Client: The target is tRNA uridine(34) hydroxylase from Brucella anthropi, possibly one domain of it: MSNLPFTVAALYCFAPLPQYESLREPLAKLCCSNGIKGTLLLAAEGINGTVAGTPQAIEKLVQHITAIPGLADPELKYSHATEMPFHRMKVRLKREIVTMGVDGIDPLKSVGTYIAPQDWNALIADENTVVVDTRNDYEYAIGTFEGALDPQTKTFREFPEWVEQNRDKLEGKKIAMFCTGGIRCEKATAFVKGLGFDDVFHLKGGILKYLEEVPREDSMWNGECFVFDERVAVGHGLAESDVELCRACRRPISPEDKLSQFFEEGVSCAGCYDERTPEDRARYAERQKQVKLAEMRGAHKHIGS

The starting minibinder is: QRSDLSDDDLDDAQDDIAFAFLNGNDPYDDDDLDGDDSGSRTAEWWASLSPEERRELFRSFFRLIRR

Predicted complex (target, then binder):
Amino acid sequence: MSNLPFTVAALYCFAPLPQYESLREPLAKLCCSNGIKGTLLLAAEGINGTVAGTPQAIEKLVQHITAIPGLADPELKYSHATEMPFHRMKVRLKREIVTMGVDGIDPLKSVGTYIAPQDWNALIADENTVVVDTRNDYEYAIGTFEGALDPQTKTFREFPEWVEQNRDKLEGKKIAMFCTGGIRCEKATAFVKGLGFDDVFHLKGGILKYLEEVPREDSMWNGECFVFDERVAVGHGLAESDVELCRACRRPISPEDKLSQFFEEGVSCAGCYDERTPEDRARYAERQKQVKLAEMRGAHKHIGS
Amino acid sequence: QRSDLSDDDLDDAQDDIAFAFLNGNDPYDDDDLDGDDSGSRTAEWWASLSPEERRELFRSFFRLIRR
């Protein structure tokens, strides 16, 4: 598994990049000519992205990025994939590399205290600690730390307003924040400290690092696990699934969904059958028929020649 | 309407959501500086999913990624 064909690189770096607009074209060209796909965000405050490619291509990209003044030491996490997880390469210009929508927030100037995974349980078990999940509602629904407050945000832009409206829950407390990999907490803790709170902490490396380092029997994580390690089944609730995506609408479909009267391979599922006209479904059916005919002709050539 | 999303729009939406899941961003938030409105189409697609479908999509992306 360590020899999988694709390397996935997640990286971010807060740094002044007044020239960020001029970085886009060289980065896009390097990625496209090396078969790298994913997303890189550029803003005056830095770079943030997740990309995939061959190990050699990703190494070339990382060397290019770290040679840019101000970006020599990004936060960088590698993982691997059996297939390319992205369809396209996008290098985008943004106002923020993670959007909170508050002027004057600078994680380089002020940020909450980093707490290592091995110290996290003691912090969040303290009765004077309030734990805040800085992630959005769809992430919270999958799992969270025991007792964590759910801001019920749809986007991270909504987080500052939630804090302002819930100051009474935070006053006088140790404030422990977390997110998936850490970047949102850089800004979230900076924002909260800027409101005059002193005891502000965040989980170093986020949920992902915690689940890697804290034994299952000691874990305070409730819900599904993001981490998959085939040598050790480190799942705090992650269930294996045979889910595919509908070719017409990209909704996830289970084996049970394929039993629906509305399911037709390559054409429709229960979610999209009524969203398309009969004429659309007929076109998809003809496309699927031609795909199957081409496969039969290919197989016939191999066998009958 | 959902039937107006092209295969390219759906590819972009899948990539945006995979990026958000892996990186912790809001891919459907907006495209403030480069004029690309793909974020609004991603938001439309995302809104069409049930909570269960969102969880299954989340699981599927993390299954592609190994340590």

Consultant: Every structure and binding outcome here is predicted, and none is measured.

Client: What does Leu33Glu+Leu64Glu do to the binder?

Consultant: Binder Leu33, in a loop, lies against target Tyr20, Leu93, Lys94 and Arg95, while Leu64, in helix 3, touches target Glu83. The variant ranks worse. Glu33 hydrogen-bonds to Tyr20 but sits near target Glu21, and Glu64 loses contact. Repulsion between acids may contribute.

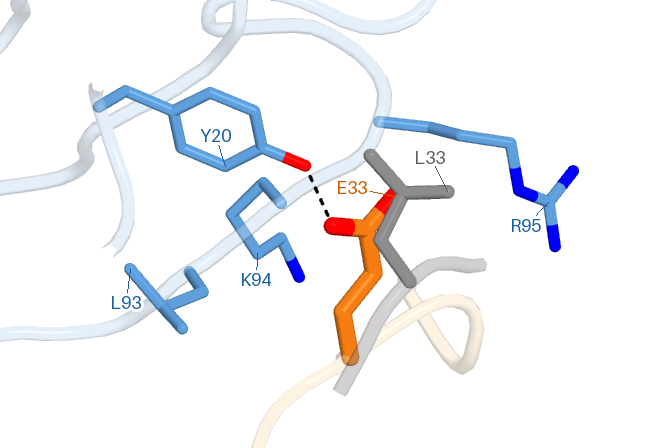
Leu33Glu beside target Tyr20, Leu93, Lys94 and Arg95, with the old side chain gray, the new orange and target residues blue. In every panel, a dashed line is a polar contact in that particular model; some don't hold up in repeat predictions, and the text doesn't count them.

Client: And Asp11Gln+Pro27Arg+Trp46Met+Ser48Gln?

Consultant: Asp11, in helix 1, forms salt bridges with target Arg88 and Arg250. Trp46 touches target Tyr138, Ser48 grazes target Arg251, and Pro27 has no steady partner. Computed binding drops sharply. The binder shifts, neutral Gln11 loses the bridges, Met46 leaves Tyr138, and Arg27 approaches target Arg92. Poorer charge matching is one likely cause.

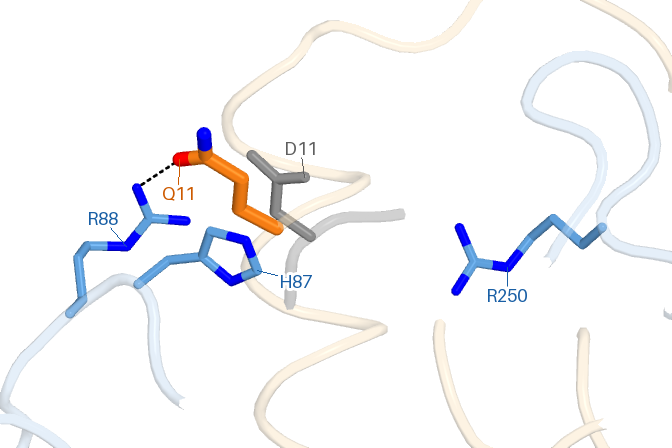
Asp11Gln with target His87, Arg88 and Arg250.

Client: How about Leu10Arg+Phe19Ala+Phe58Arg+Ile65Val?

Consultant: Leu10 rests on target Cys249 and Arg250, Phe19 on target Thr39, Leu41, Gly49 and Thr50, and Phe58 on target Ile142 and Phe226. Ile65 makes only glancing contacts. This is computed to be unfavorable. The pose moves and neither arginine finds a firm partner, so lost hydrophobic contact may be responsible.

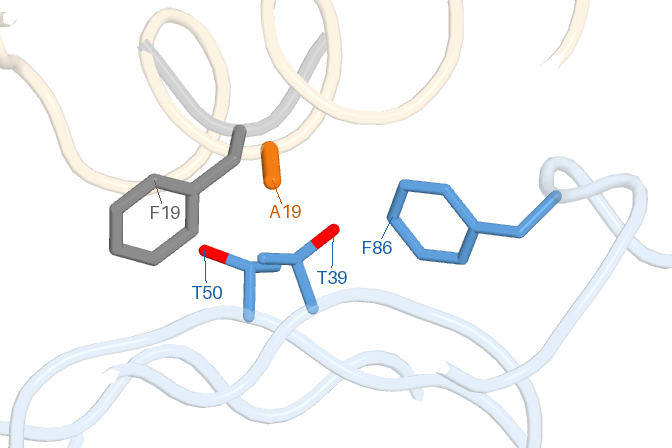
Phe19Ala with target Thr39, Thr50 and Phe86, the old binder overlaid on the new pose.

Client: What about Phe19Lys+Phe62Tyr?

Consultant: Phe19 covers that patch around target Leu41, and Phe62, in helix 3, meets target Phe226. Predicted binding is weaker. Lys19 keeps only Thr39. Tyr62 still meets Phe226, but binder Phe58 no longer does, so either substitution could be costly.

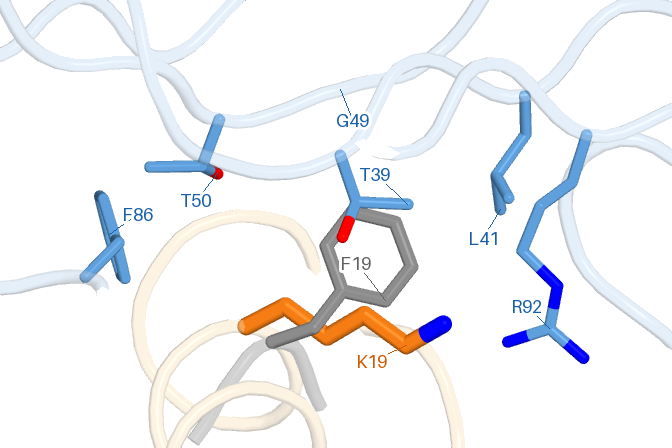
Phe19Lys with target Thr39, Leu41, Gly49, Thr50, Phe86 and Arg92.

Client: And Phe19Ser+Asn23Met?

Consultant: Next to Phe19's patch, binder Asn23 hydrogen-bonds to target Asn48 and Thr50. The variant ranks about the same, so the start remains the working design. In a shifted pose, Ser19 hydrogen-bonds to Thr50 and Met23 reaches target Ala10, Leu11 and Tyr12. These contacts may compensate for the missing ring.

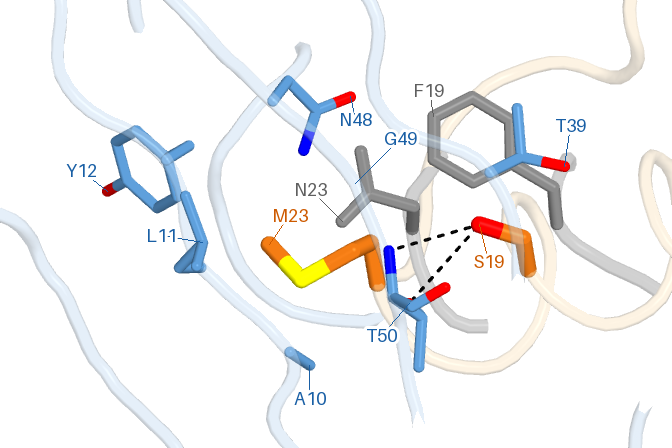
Phe19Ser+Asn23Met with target Ala10, Leu11, Tyr12, Thr39, Asn48, Gly49 and Thr50.

Client: What happens with Asp12Ser+Leu49Ala+Glu53Arg+Leu57Val?

Consultant: Asp12 pairs with target Arg88 and Lys90. Leu49 and Glu53 touch target Arg251, and Leu57 brushes target Leu245. Computed binding goes down. Ser12 keeps a hydrogen bond to Lys90 without the salt bridges, Ala49 and Val57 lose contact, and Arg53 sits near Arg251. These basic surfaces probably prefer acids.

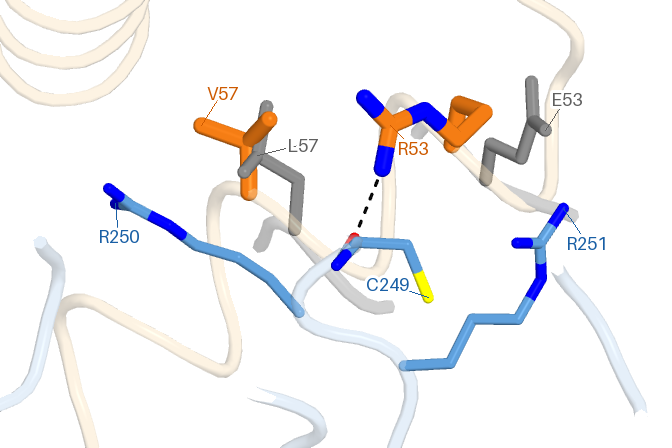
Glu53Arg+Leu57Val with target Cys249, Arg250 and Arg251, the old binder overlaid on the new pose.

Client: And Asp16Asn+Glu44Arg+Arg54Gln+Arg67Lys?

Consultant: Asp16 pairs with target Lys90, while Glu44 and Arg54 have no steady partners. Arg67 bridges to target Glu212 but lies near target Lys77. This ranks better and becomes the working design. Lys67 still touches Glu212, without the bridge or the close approach to Lys77, and Asn16 only grazes Lys90. Binder Pro27 and Tyr28 gain contact with target Tyr138. Reduced repulsion may help, but no substitution can be credited alone.

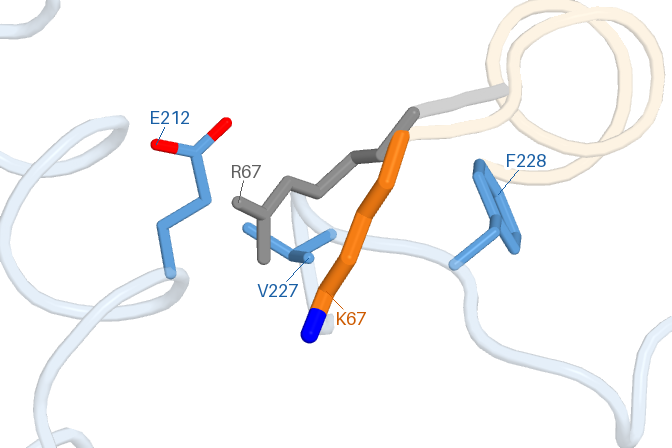
Arg67Lys with target Glu212, Val227 and Phe228.

Client: From there, Trp45Glu+Lys67Tyr?

Consultant: Trp45, in helix 2, lies against target Arg250 and hydrogen-bonds to the target's Cys249 backbone. Lys67 touches target Glu212. The variant is predicted to bind much more weakly. Tyr67 finds target Leu208 and Phe228, but Glu45 has no partner, and binder Asp7, Leu10 and Asp11 lose contacts with Arg250. The indole ring may brace that whole cluster.

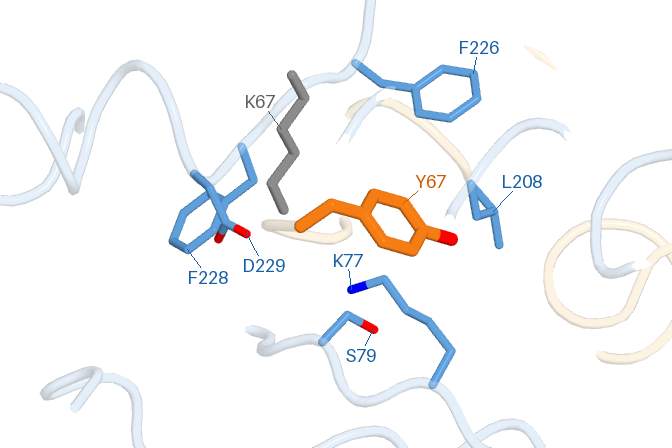
Lys67Tyr with target Lys77, Ser79, Leu208, Phe226, Phe228 and Asp229, the old binder overlaid on the new pose.

Client: What about Leu22Thr+Leu57Gln?

Consultant: Leu22, ending helix 1, touches target Thr50, and Leu57, in helix 3, touches target Leu245. Computed binding goes up, making this the working design. Both contacts persist, while Thr22 adds a hydrogen bond to Thr50 and Gln57 adds one to the target's Arg250 backbone. Each site apparently suits a side chain that combines close contact with hydrogen bonding, though their separate contributions are unknown.

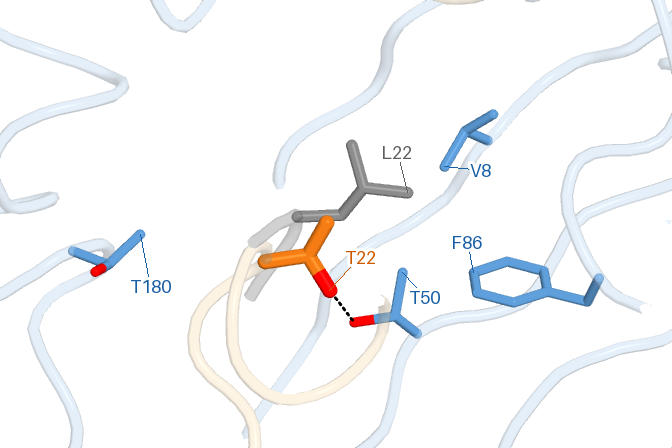
Leu22Thr with target Val8, Thr50, Phe86 and Thr180.

Client: And Asp8Glu+Leu10Arg+Asn25Val+Ser60Ala?

Consultant: Asp8 pairs with target Arg88, and Leu10 sits on target Cys249 and Arg250. Asn25 hydrogen-bonds to target Thr99, and Ser60 touches target Leu245. The combination ranks worse. Arg10 bridges to target Glu275 but nears target Arg276, Glu8 scarcely reaches Arg88, and Val25 loses the Thr99 bonds. The new bridge seemingly cannot repay those losses.

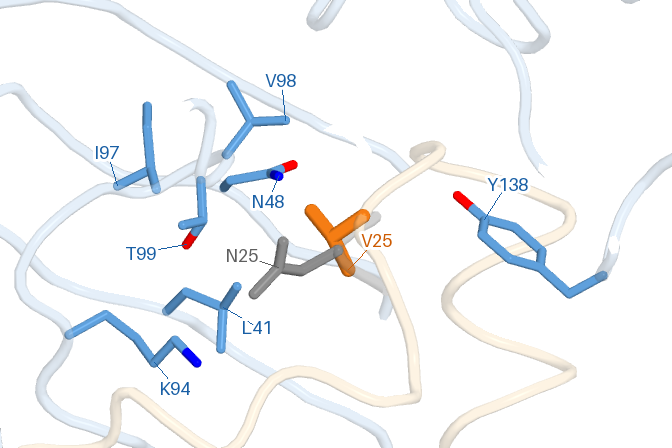
Asn25Val with target Leu41, Asn48, Lys94, Ile97, Val98, Thr99 and Tyr138.

Client: How does Leu10Ser+Asp29Lys fare?

Consultant: Leu10 lies against target Cys249 and Arg250, and the loop residue Asp29 bridges to target Lys94 and Arg157. This is computed to be strongly unfavorable. The binder cannot be placed reliably, so its contacts are unknown. Reversing a charge between basic residues is a plausible cause, as is shrinking Leu10.

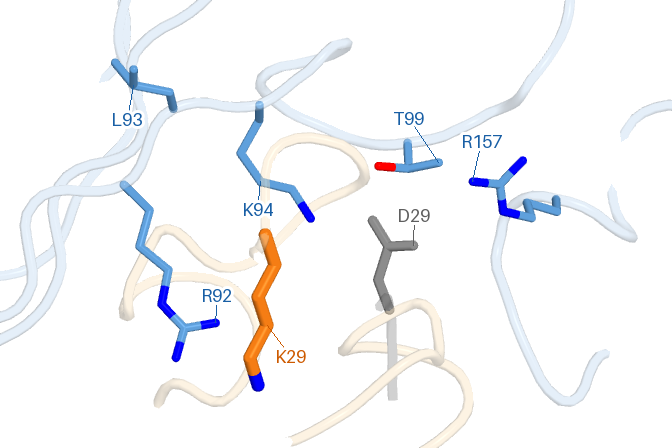
Asp29Lys with target Arg92, Leu93, Lys94, Thr99 and Arg157, the variant overlaid on the earlier design's pose.

Client: And Arg2Lys+Trp46Phe+Phe62Leu+Arg63Leu?

Consultant: In that order, the old residues contact target Glu275, Tyr138, Phe226 and Ser241. The variant ranks far worse. Phe46 and Leu62 keep their partners, and Leu63 trades a hydrogen bond for contacts around target Val232. Lys2 comes loose, and binder Asp7 releases target Arg250. That loosening may matter, but the contacts do not clearly explain so large a drop.

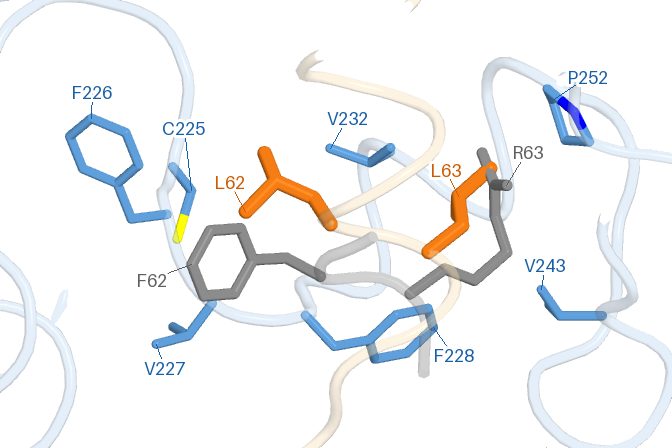
Phe62Leu+Arg63Leu with target Cys225, Phe226, Val227, Phe228, Val232, Val243 and Pro252.

Client: What of Asp15Pro+Phe19Met+Leu33Asp+Leu64Tyr?

Consultant: Asp15 hydrogen-bonds to the backbone of target His87 and Arg88, and Phe19 covers the target's Leu41 patch. Leu33 and Leu64 make backbone bonds with target Leu93 and Thr82, respectively. Computed binding falls steeply, and no trustworthy pose emerges. Proline could distort helix 1 while removing those Asp15 bonds, though the other substitutions may share the blame.

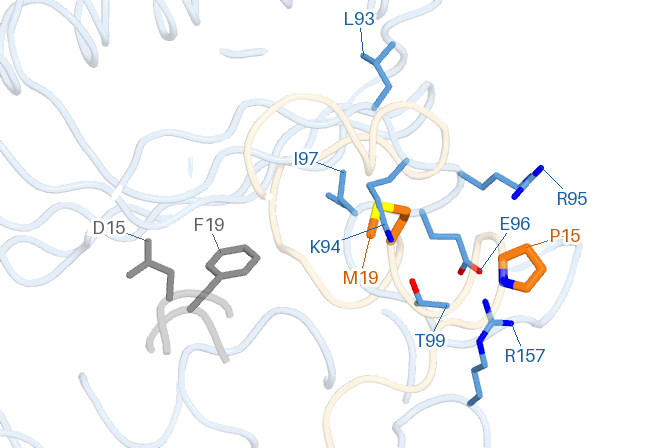
Asp15Pro+Phe19Met with target Leu93, Lys94, Arg95, Glu96, Ile97, Thr99 and Arg157, the variant overlaid on the earlier design's pose.

Client: And Leu10Arg+Asn23Ser?

Consultant: Leu10 touches target Cys249 and Arg250, while Asn23 now hydrogen-bonds to the backbone of target Gly181 and Gly182. Predicted binding weakens. Arg10 has no steady partner, and Ser23 bonds to target Thr50 instead. Arginine probably suits this basic neighborhood poorly, and serine may be too short for the glycine loop.

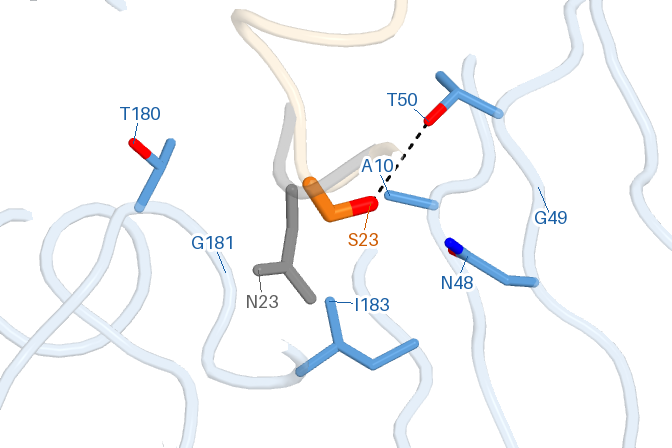
Asn23Ser with target Ala10, Asn48, Gly49, Thr50, Thr180, Gly181 and Ile183.

Client: What about Asp7Pro+Leu10Gln?

Consultant: Asp7 bridges to target Arg250 and Arg287, beside Leu10's contact with Arg250. This ranks worse. Pro7 lies against target Tyr284 and Arg287, and Gln10 hydrogen-bonds to target Ala248 and Tyr284. Binder Asp11 also loses its bridge to Arg250, suggesting that the new contacts cannot replace the hold on that arginine.

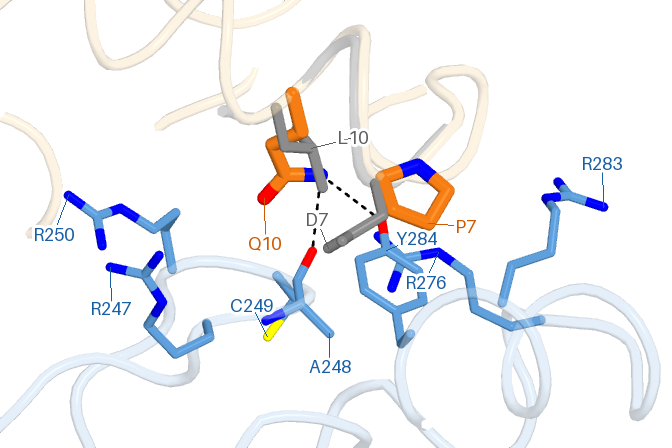
Asp7Pro+Leu10Gln with target Arg247, Ala248, Cys249, Arg250, Arg276, Arg283 and Tyr284.

Client: Which design is best overall?

Consultant: The one carrying Asp16Asn+Leu22Thr+Glu44Arg+Arg54Gln+Leu57Gln+Arg67Lys ranks far better than the start, with a confidently predicted interface. Its sequence is: QRSDLSDDDLDDAQDNIAFAFTNGNDPYDDDDLDGDDSGSRTARWWASLSPEEQREQFRSFFRLIRK

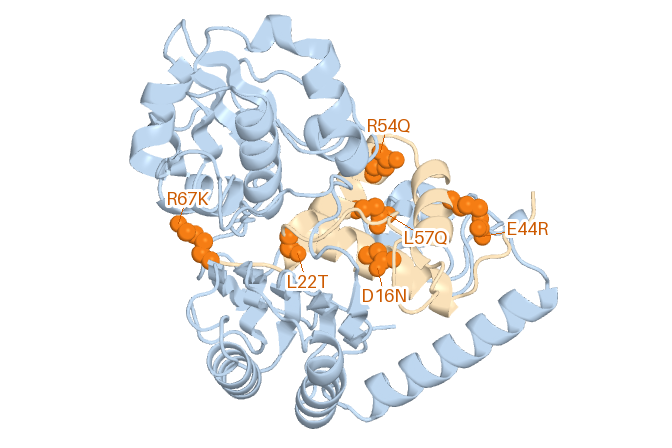
The final complex, with the target pale blue, the binder pale orange and side chains that differ from the start as orange spheres.

Client: So what does this target want from a binder?

Consultant: The predictions favor acids at binder positions 7, 8, 11, 12 and 29, facing target Arg88, Lys90, Lys94, Arg157, Arg250 and Arg287, with Asp15 bonding to the target backbone. They favor Leu10 and Trp45 against target Arg250, Leu33 by target Tyr20, and aromatic Trp46, Phe58 and Phe62 against target Tyr138 and Phe226. Binder Thr22, Asn23, Asn25 and Gln57 supply hydrogen bonds. Phe19 fits, although serine is tolerated alongside Met23.

They disfavor positive charges facing the basic patches, acids replacing Leu33 or Trp45, proline in helix 1, and polar replacements for Leu10. Every variant combines substitutions, so each preference remains an inference.